Designing a nanobody against a KTSC domain-containing protein

The target is a KTSC domain-containing protein from Gammaproteobacteria: MEDELTIEIDGVQYTALYSVFGDTLTVSLPDESQRYTELRGLNPISAARVHLRAYVGGVTKQKKQEV

The starting nanobody, numbered sequentially along its chain, is: QVQLVESGGGLVQPGGSLRLSCAASGSDFRISNMGWYRQAPGKQRELVAHITFNGYIKYADSVKGRFTISRDNAKNTVYLQMNSLKPEDTAVYYCNEQTPKVEGGTYIYPPGDTSWGQGTQVTVSS

This is the structural model for those sequences.
């Protein structure tokens, strides 16, 4: 049902789980938040990667503002 | 603001059945994920059943085959049908609602953005 996706940004690895139910992609992110979106013909792992990269971008920006 | 009102708890003998209901208001129920949790005295609250806005269902192993979660979006209500009840099912049962934030056609369910009902007591005893 769920598959893993791992990316590496600046030497740090991030892992998300993703699954498809109907036309809906679910991505479970490292902070335990979830994102749901319609695939509409997109490849599931490619779409999940976009969401994980967006998550990482948000977390990285937040760290820089705290320093 | 989200309000969740549980009902249907009570005292029942082992092997009996109960149906819990949770009526939600103050939210867009159609896009909310709903769940039932329970907490016995001295124990941590644990997931019993979860149903997403698009119909994906998950159960705790201890209740599979005995409990059924369902939802009625027209009534803003989630149900838990509990069959073949055992003394170890004794607990306060809580309804839970996860409300999404919407960004560019994506529903985002943050882990800290949840609402809880007041709970309903279920007691399974001879």
């Amino acid at each position: 049902m769920e598959d893993e996706l791992t990316i590496e940004i600046d030497g740090v690895q991030y892992t998300a789980l993703y699954s498809v139910f109907g036309d809906t992609l679910t991505v479970s992110l490292p902070d335990e938040s979830q994102r749901y979106t319609e695939l509409r013909g997109l490849n599931p792992i490619s779409a999940a990667r976009v969401h994980l990269r967006a998550y990482v971008g948000g977390v990285t920006k937040q760290k820089k503002q705290e320093v | 603001q989200v309000q969740l009102v549980e009902s249907g708890g009570g005292l029942v003998q082992p092997g009996g059945s109960l149906r819990l209901s949770c009526a939600a208001s103050g939210s867009d129920f159609r896009i909310s994920n709903m769940g039932w949790y329970r907490q016995a005295p001295g124990k941590q609250r644990e997931l019993v059943a979860h149903i997403t806005f698009n119909g994906y269902i998950k159960y705790a192993d201890s209740v599979k085959g005995r409990f059924t979660i369902s939802r009625d979006n027209a009534k803003n209500t989630v149900y838990l049908q509990m069959n073949s009840l055992k003394p170890e099912d004794t607990a306060v049962y809580y309804c839970n609602e996860q409300t999404p934030k919407v960004e560019g056609g994506t529903y985002i369910y943050p882990p800290g953005d949840t609402s809880w009902g007041q709970g309903t007591q279920v007691t399974v005893s001879s």

All structures and binding effects here are computed, and however plausible, none has been measured.

1. What happens when the nanobody's CDR3 loop takes Y107V/Y109Q? Predicted affinity falls. Two aromatic rings give way to smaller side chains, but neither the starting design nor this variant docks convincingly, so contacts cannot explain the drop. The starting sequence remains the working design.

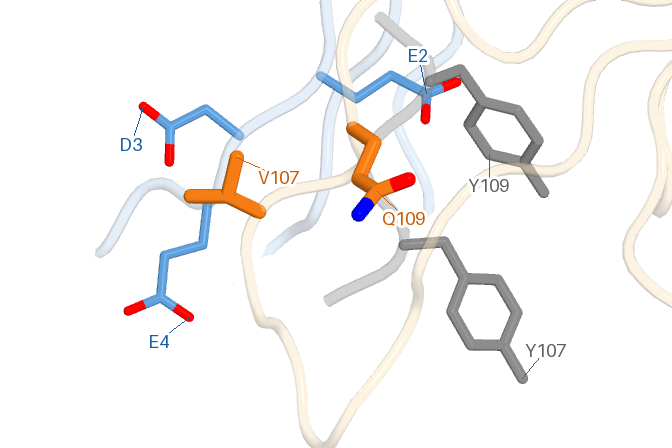
Y107V/Y109Q near target Glu2, Asp3 and Glu4, with the old binder laid onto the new pose, old side chains in gray, new ones in orange and target residues in blue. Here and below, any dashes link polar atoms that lie close in one sampled model; only those that persist from model to model count as bonds in the text.

2. How does P110R, also in CDR3, fare? Predicted affinity rises, and the variant becomes the working design. A credible pose appears, although Arg110 only grazes the target's Ser33. Removing the rigid proline may let the neighboring backbone settle against the target.

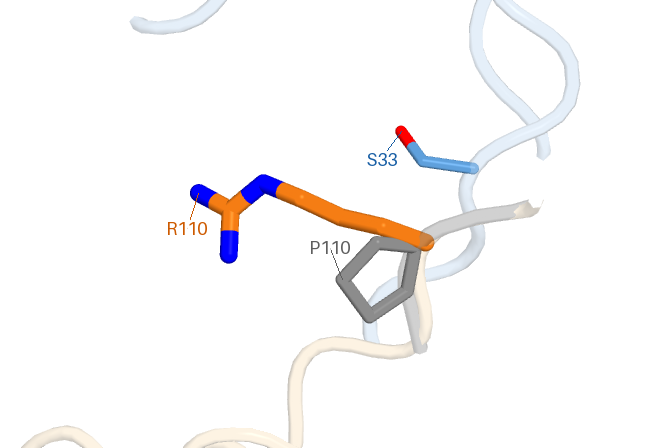
P110R beside target Ser33.

3. Does T52G in CDR2 make a difference? Predicted affinity is essentially unchanged, and the mutation is not kept. Thr52 rests against the target's Tyr36, while glycine, lacking a side chain, makes no lasting contact. That packing apparently contributes little.

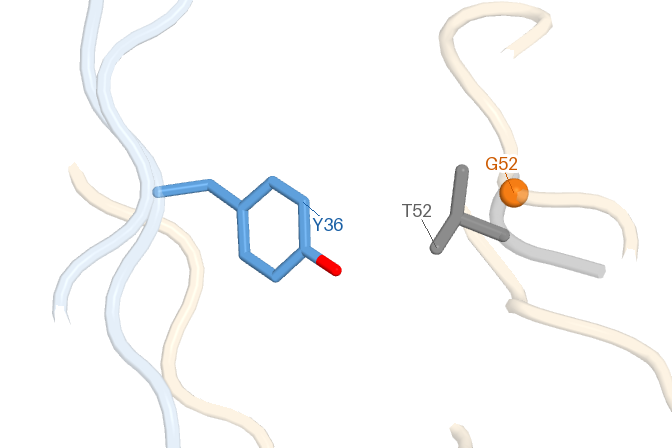
T52G beside target Tyr36.

4. What follows from Y107N/Y109K in CDR3? Predicted affinity falls sharply. In the working design, Tyr107 and Tyr109 form backbone-to-backbone hydrogen bonds with the target's Tyr36 and Gln34 respectively, as paired strands do, and Tyr109 also packs against Tyr36. With polar side chains replacing both rings, no reliable pose remains, though either mutation could be responsible.

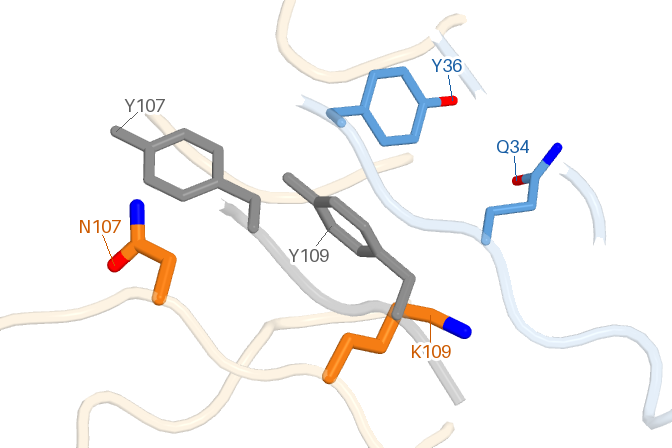
Y107N/Y109K laid onto the earlier design's pose, with target Gln34 and Tyr36.

5. And what of Y107V alone? The result is a large fall in predicted affinity, and the pose becomes uncertain. Valine suits strands and could in principle make the same backbone bond to the target's Tyr36. The aromatic side chain therefore seems to matter too, perhaps by holding the loop in shape.

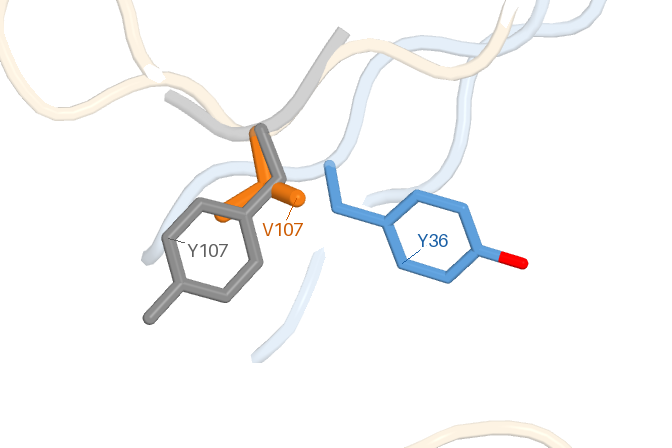
Y107V beside target Tyr36.

6. Where does N33D/R110K, spanning CDR1 and CDR3, take the design? Predicted affinity falls steeply, leaving no trustworthy pose. Binder Asn33 only brushes the target's Gln34 and Tyr36, and Arg110 its Ser33. Such faint contacts do not explain the loss, and the new negative charge cannot be separated from the arginine-to-lysine swap.

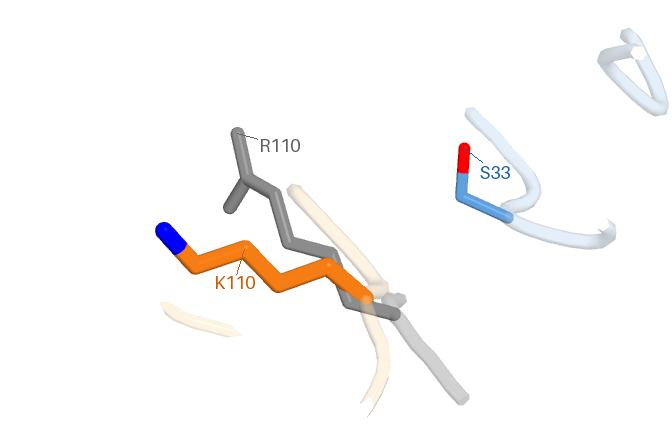
R110K laid onto the earlier design's pose, with target Ser33.

7. What comes of N54M/Y107D/I108F, across CDR2 and CDR3? Predicted affinity falls a long way, and the variant finds no dependable placement. Beforehand, Asn54 skims the target's Phe21, Thr24 and Tyr36, Tyr107 bonds to the Tyr36 backbone, and Ile108 lies against Arg35. Losing the ring at 107 is a plausible cause, given variant 5, but the other mutations may contribute.

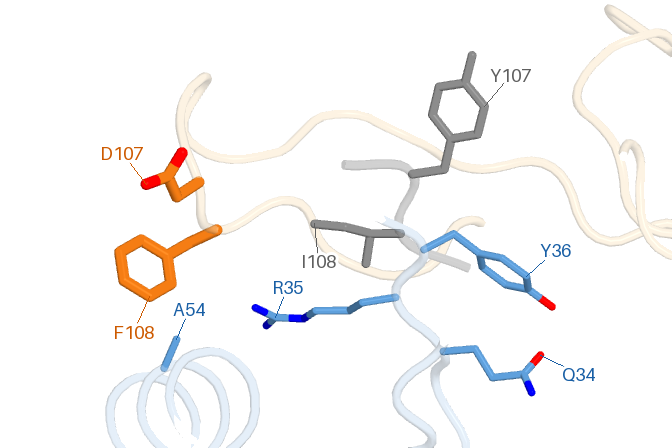
Y107D/I108F laid onto the earlier design's pose, with target Gln34, Arg35, Tyr36 and Ala54.

8. How does the design respond to Y56E/V102I/Y109F, in the same loops? Predicted affinity rises sharply, and all three join the working design. Glu56 packs against the target's Phe21, which Tyr56 hardly reached, and binder Asn54 gains a hydrogen bond to Thr24. Phe109 keeps the Gln34 backbone bond and the Tyr36 packing, so neither needs the tyrosine hydroxyl. Position 102 makes no stable contact either way. A better-seated CDR2 may explain the gain, but no single mutation can be credited.

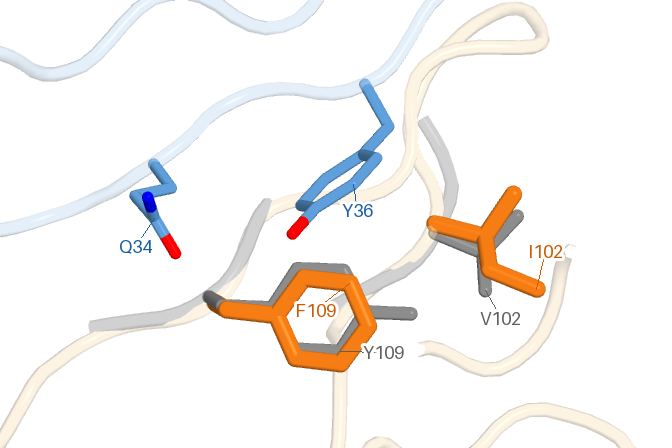
V102I/Y109F with target Gln34 and Tyr36.

9. What does G55Y/G112E do, again in CDR2 and CDR3? Predicted affinity rises, and both mutations are carried forward. Tyr55 just grazes the target's Phe21, as glycine did, and position 112 has no persistent contact before or after. The contacts leave this gain unexplained.

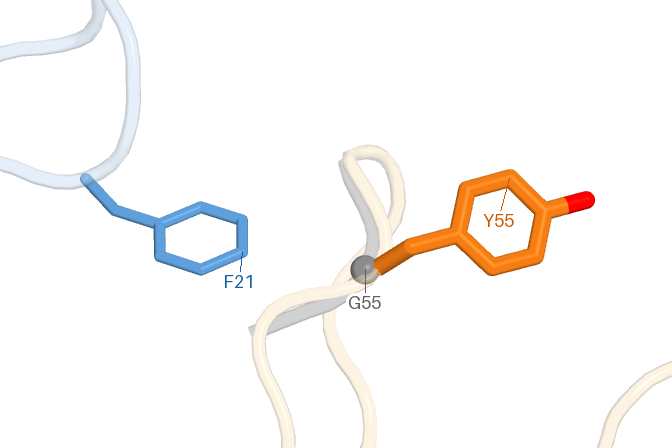
G55Y beside target Phe21.

10. What is the effect of N33H/Y107F/I108L, in CDR1 and CDR3? Predicted affinity falls, so the working design stands. His33 packs against and hydrogen-bonds to the target's Tyr36, which Asn33 scarcely touched, but binder Thr52 loses its contact there. Phe107 retains the backbone bond to Tyr36, and Leu108 still meets Arg35. The cause is unclear, though the surviving pose fits the idea that a ring at 107 helps hold it.

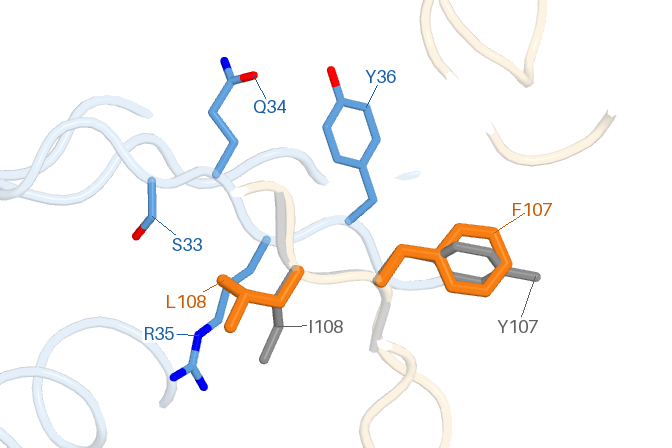
Y107F/I108L with target Ser33, Gln34, Arg35 and Tyr36.

11. How about I108T/P111S in CDR3? This pair brings a fall in predicted affinity. Thr108 still lies against the target's Arg35, with less nonpolar surface than isoleucine offers. Ser111 gives up the packing that Pro111 makes with Glu32 and Ser33. Either change could account for the decline.

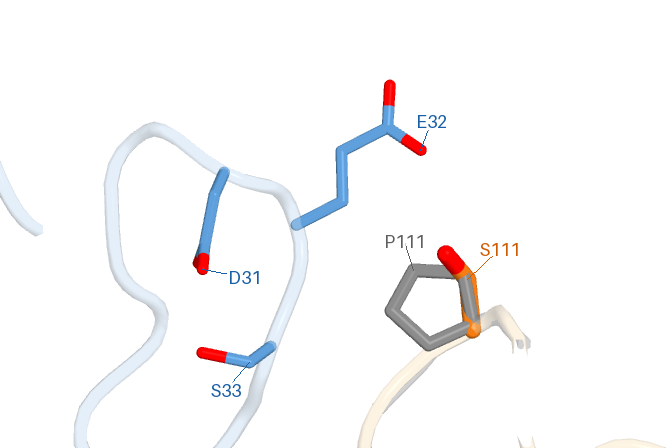
P111S with target Asp31, Glu32 and Ser33.

12. What does CDR2 make of Y55W/E56I? Predicted affinity falls. Trp55 loses tyrosine's light touch on the target's Phe21, while Ile56 packs against both Phe21 and Thr24, and binder Thr106 gains a hydrogen bond to Thr37. The added contacts bring no net benefit, and the reason is not evident.

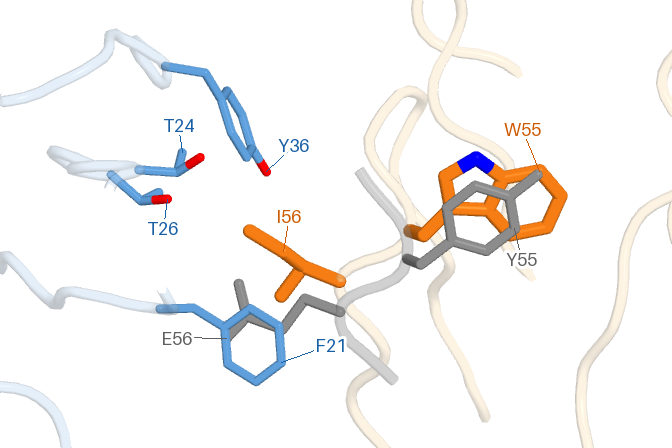
Y55W/E56I with target Phe21, Thr24, Thr26 and Tyr36.

13. What happens with P111D on its own? Predicted affinity falls steeply. Proline's snug contact with the target's Glu32 and Ser33 gives way to a carboxylate close to Glu32, which is also negative. Repulsion probably adds to the loss of packing and backbone rigidity also expected with serine.

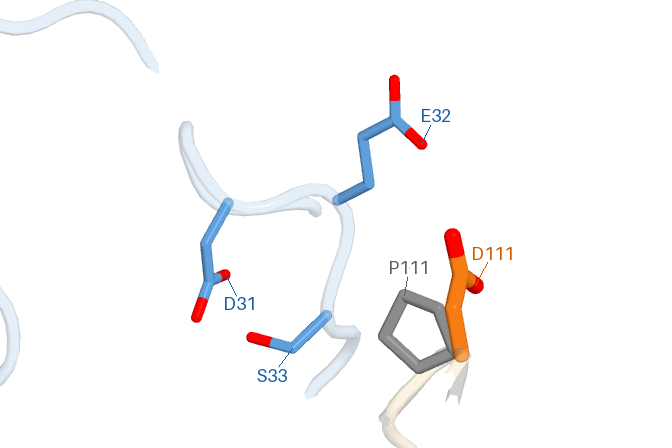
P111D with target Asp31, Glu32 and Ser33.

14. Does reversing a CDR2 charge with E56R change anything? Yes, predicted affinity falls. Arginine packs against the target's Phe21 as glutamate does, and the bond from binder Thr106 to Thr37 appears again. These contacts do not explain the preference, although both variants that remove Glu56 fare worse, hinting that its charge or shape matters.

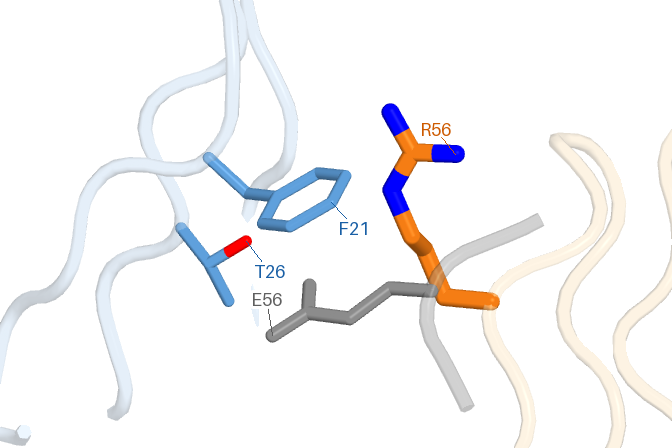
E56R with target Phe21 and Thr26.

15. How does F53V/N54S in CDR2 turn out? The fall in predicted affinity is large. Val53 still meets the target's Tyr36, but without an aromatic ring. The shorter Ser54 loses the hydrogen bond to Thr24 and only brushes that residue and Phe21. A new bond from binder Asn33 to Tyr36 evidently does not compensate, and the two mutations' effects cannot be separated.

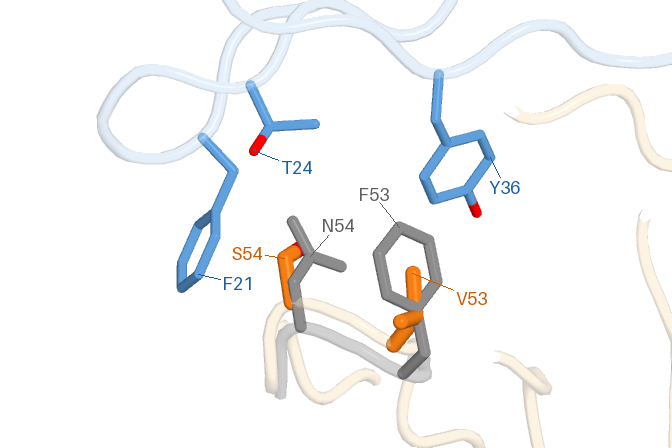
F53V/N54S with target Phe21, Thr24 and Tyr36.

16. What results from F53I/T106F/F109T, across CDR2 and CDR3? Predicted affinity falls sharply, and no convincing pose survives. Phe53 and Phe109 both press against the target's Tyr36, with Phe109 also bonding to the Gln34 backbone, and both rings are removed. Meanwhile, a bulky ring replaces the small Thr106 against Arg35 and His51. Lost aromatic packing, crowding or both could be responsible.

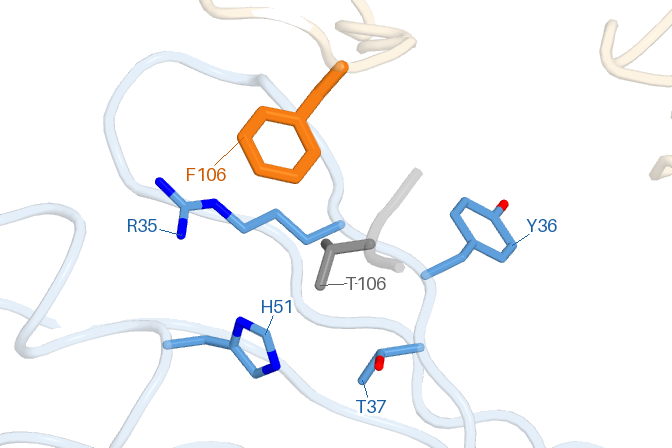
T106F laid onto the earlier design's pose, with target Arg35, Tyr36, Thr37 and His51.

The best design is variant 9, carrying G55Y/Y56E/V102I/Y109F/P110R/G112E, with a confidently modelled interface and predicted affinity far above the start: QVQLVESGGGLVQPGGSLRLSCAASGSDFRISNMGWYRQAPGKQRELVAHITFNYEIKYADSVKGRFTISRDNAKNTVYLQMNSLKPEDTAVYYCNEQTPKIEGGTYIFRPEDTSWGQGTQVTVSS

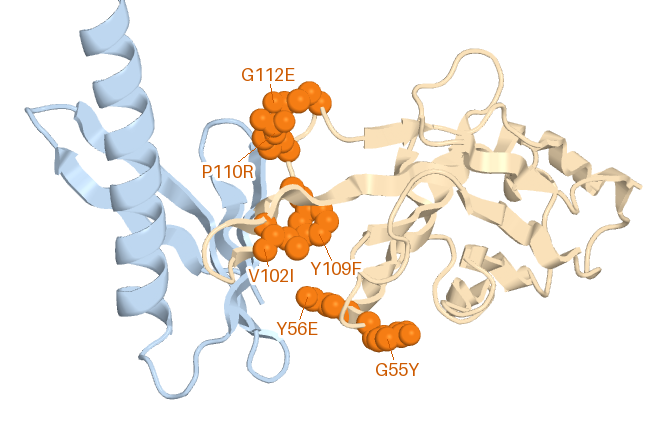
The final complex, with the target in pale blue, the binder in pale orange and side chains that differ from the start as orange spheres.

So what does this target want? The predictions favor a CDR3 that pairs with its exposed strand, through backbone bonds from binder positions 107 and 109 to target Tyr36 and Gln34. They favor aromatic side chains at both, most clearly Tyr107. Alongside, the best design sets a small Thr106 against Arg35 and His51, a nonpolar Ile108 against Arg35, and an uncharged Pro111 against Glu32 and Ser33. Arginine is preferred to proline at 110.

In CDR2, the predictions favor Phe53 against the target's Tyr36, Asn54 hydrogen-bonding to Thr24, and Glu56 against Phe21, while the side chain at 52 seems dispensable. The evidence for 53, 54, 106, 108 and 109 comes only from combined mutations and is less certain. The predictions argue against removing the interface's aromatic rings, placing a negative charge beside target Glu32, putting arginine at 56, and assuming that an extra contact means tighter binding.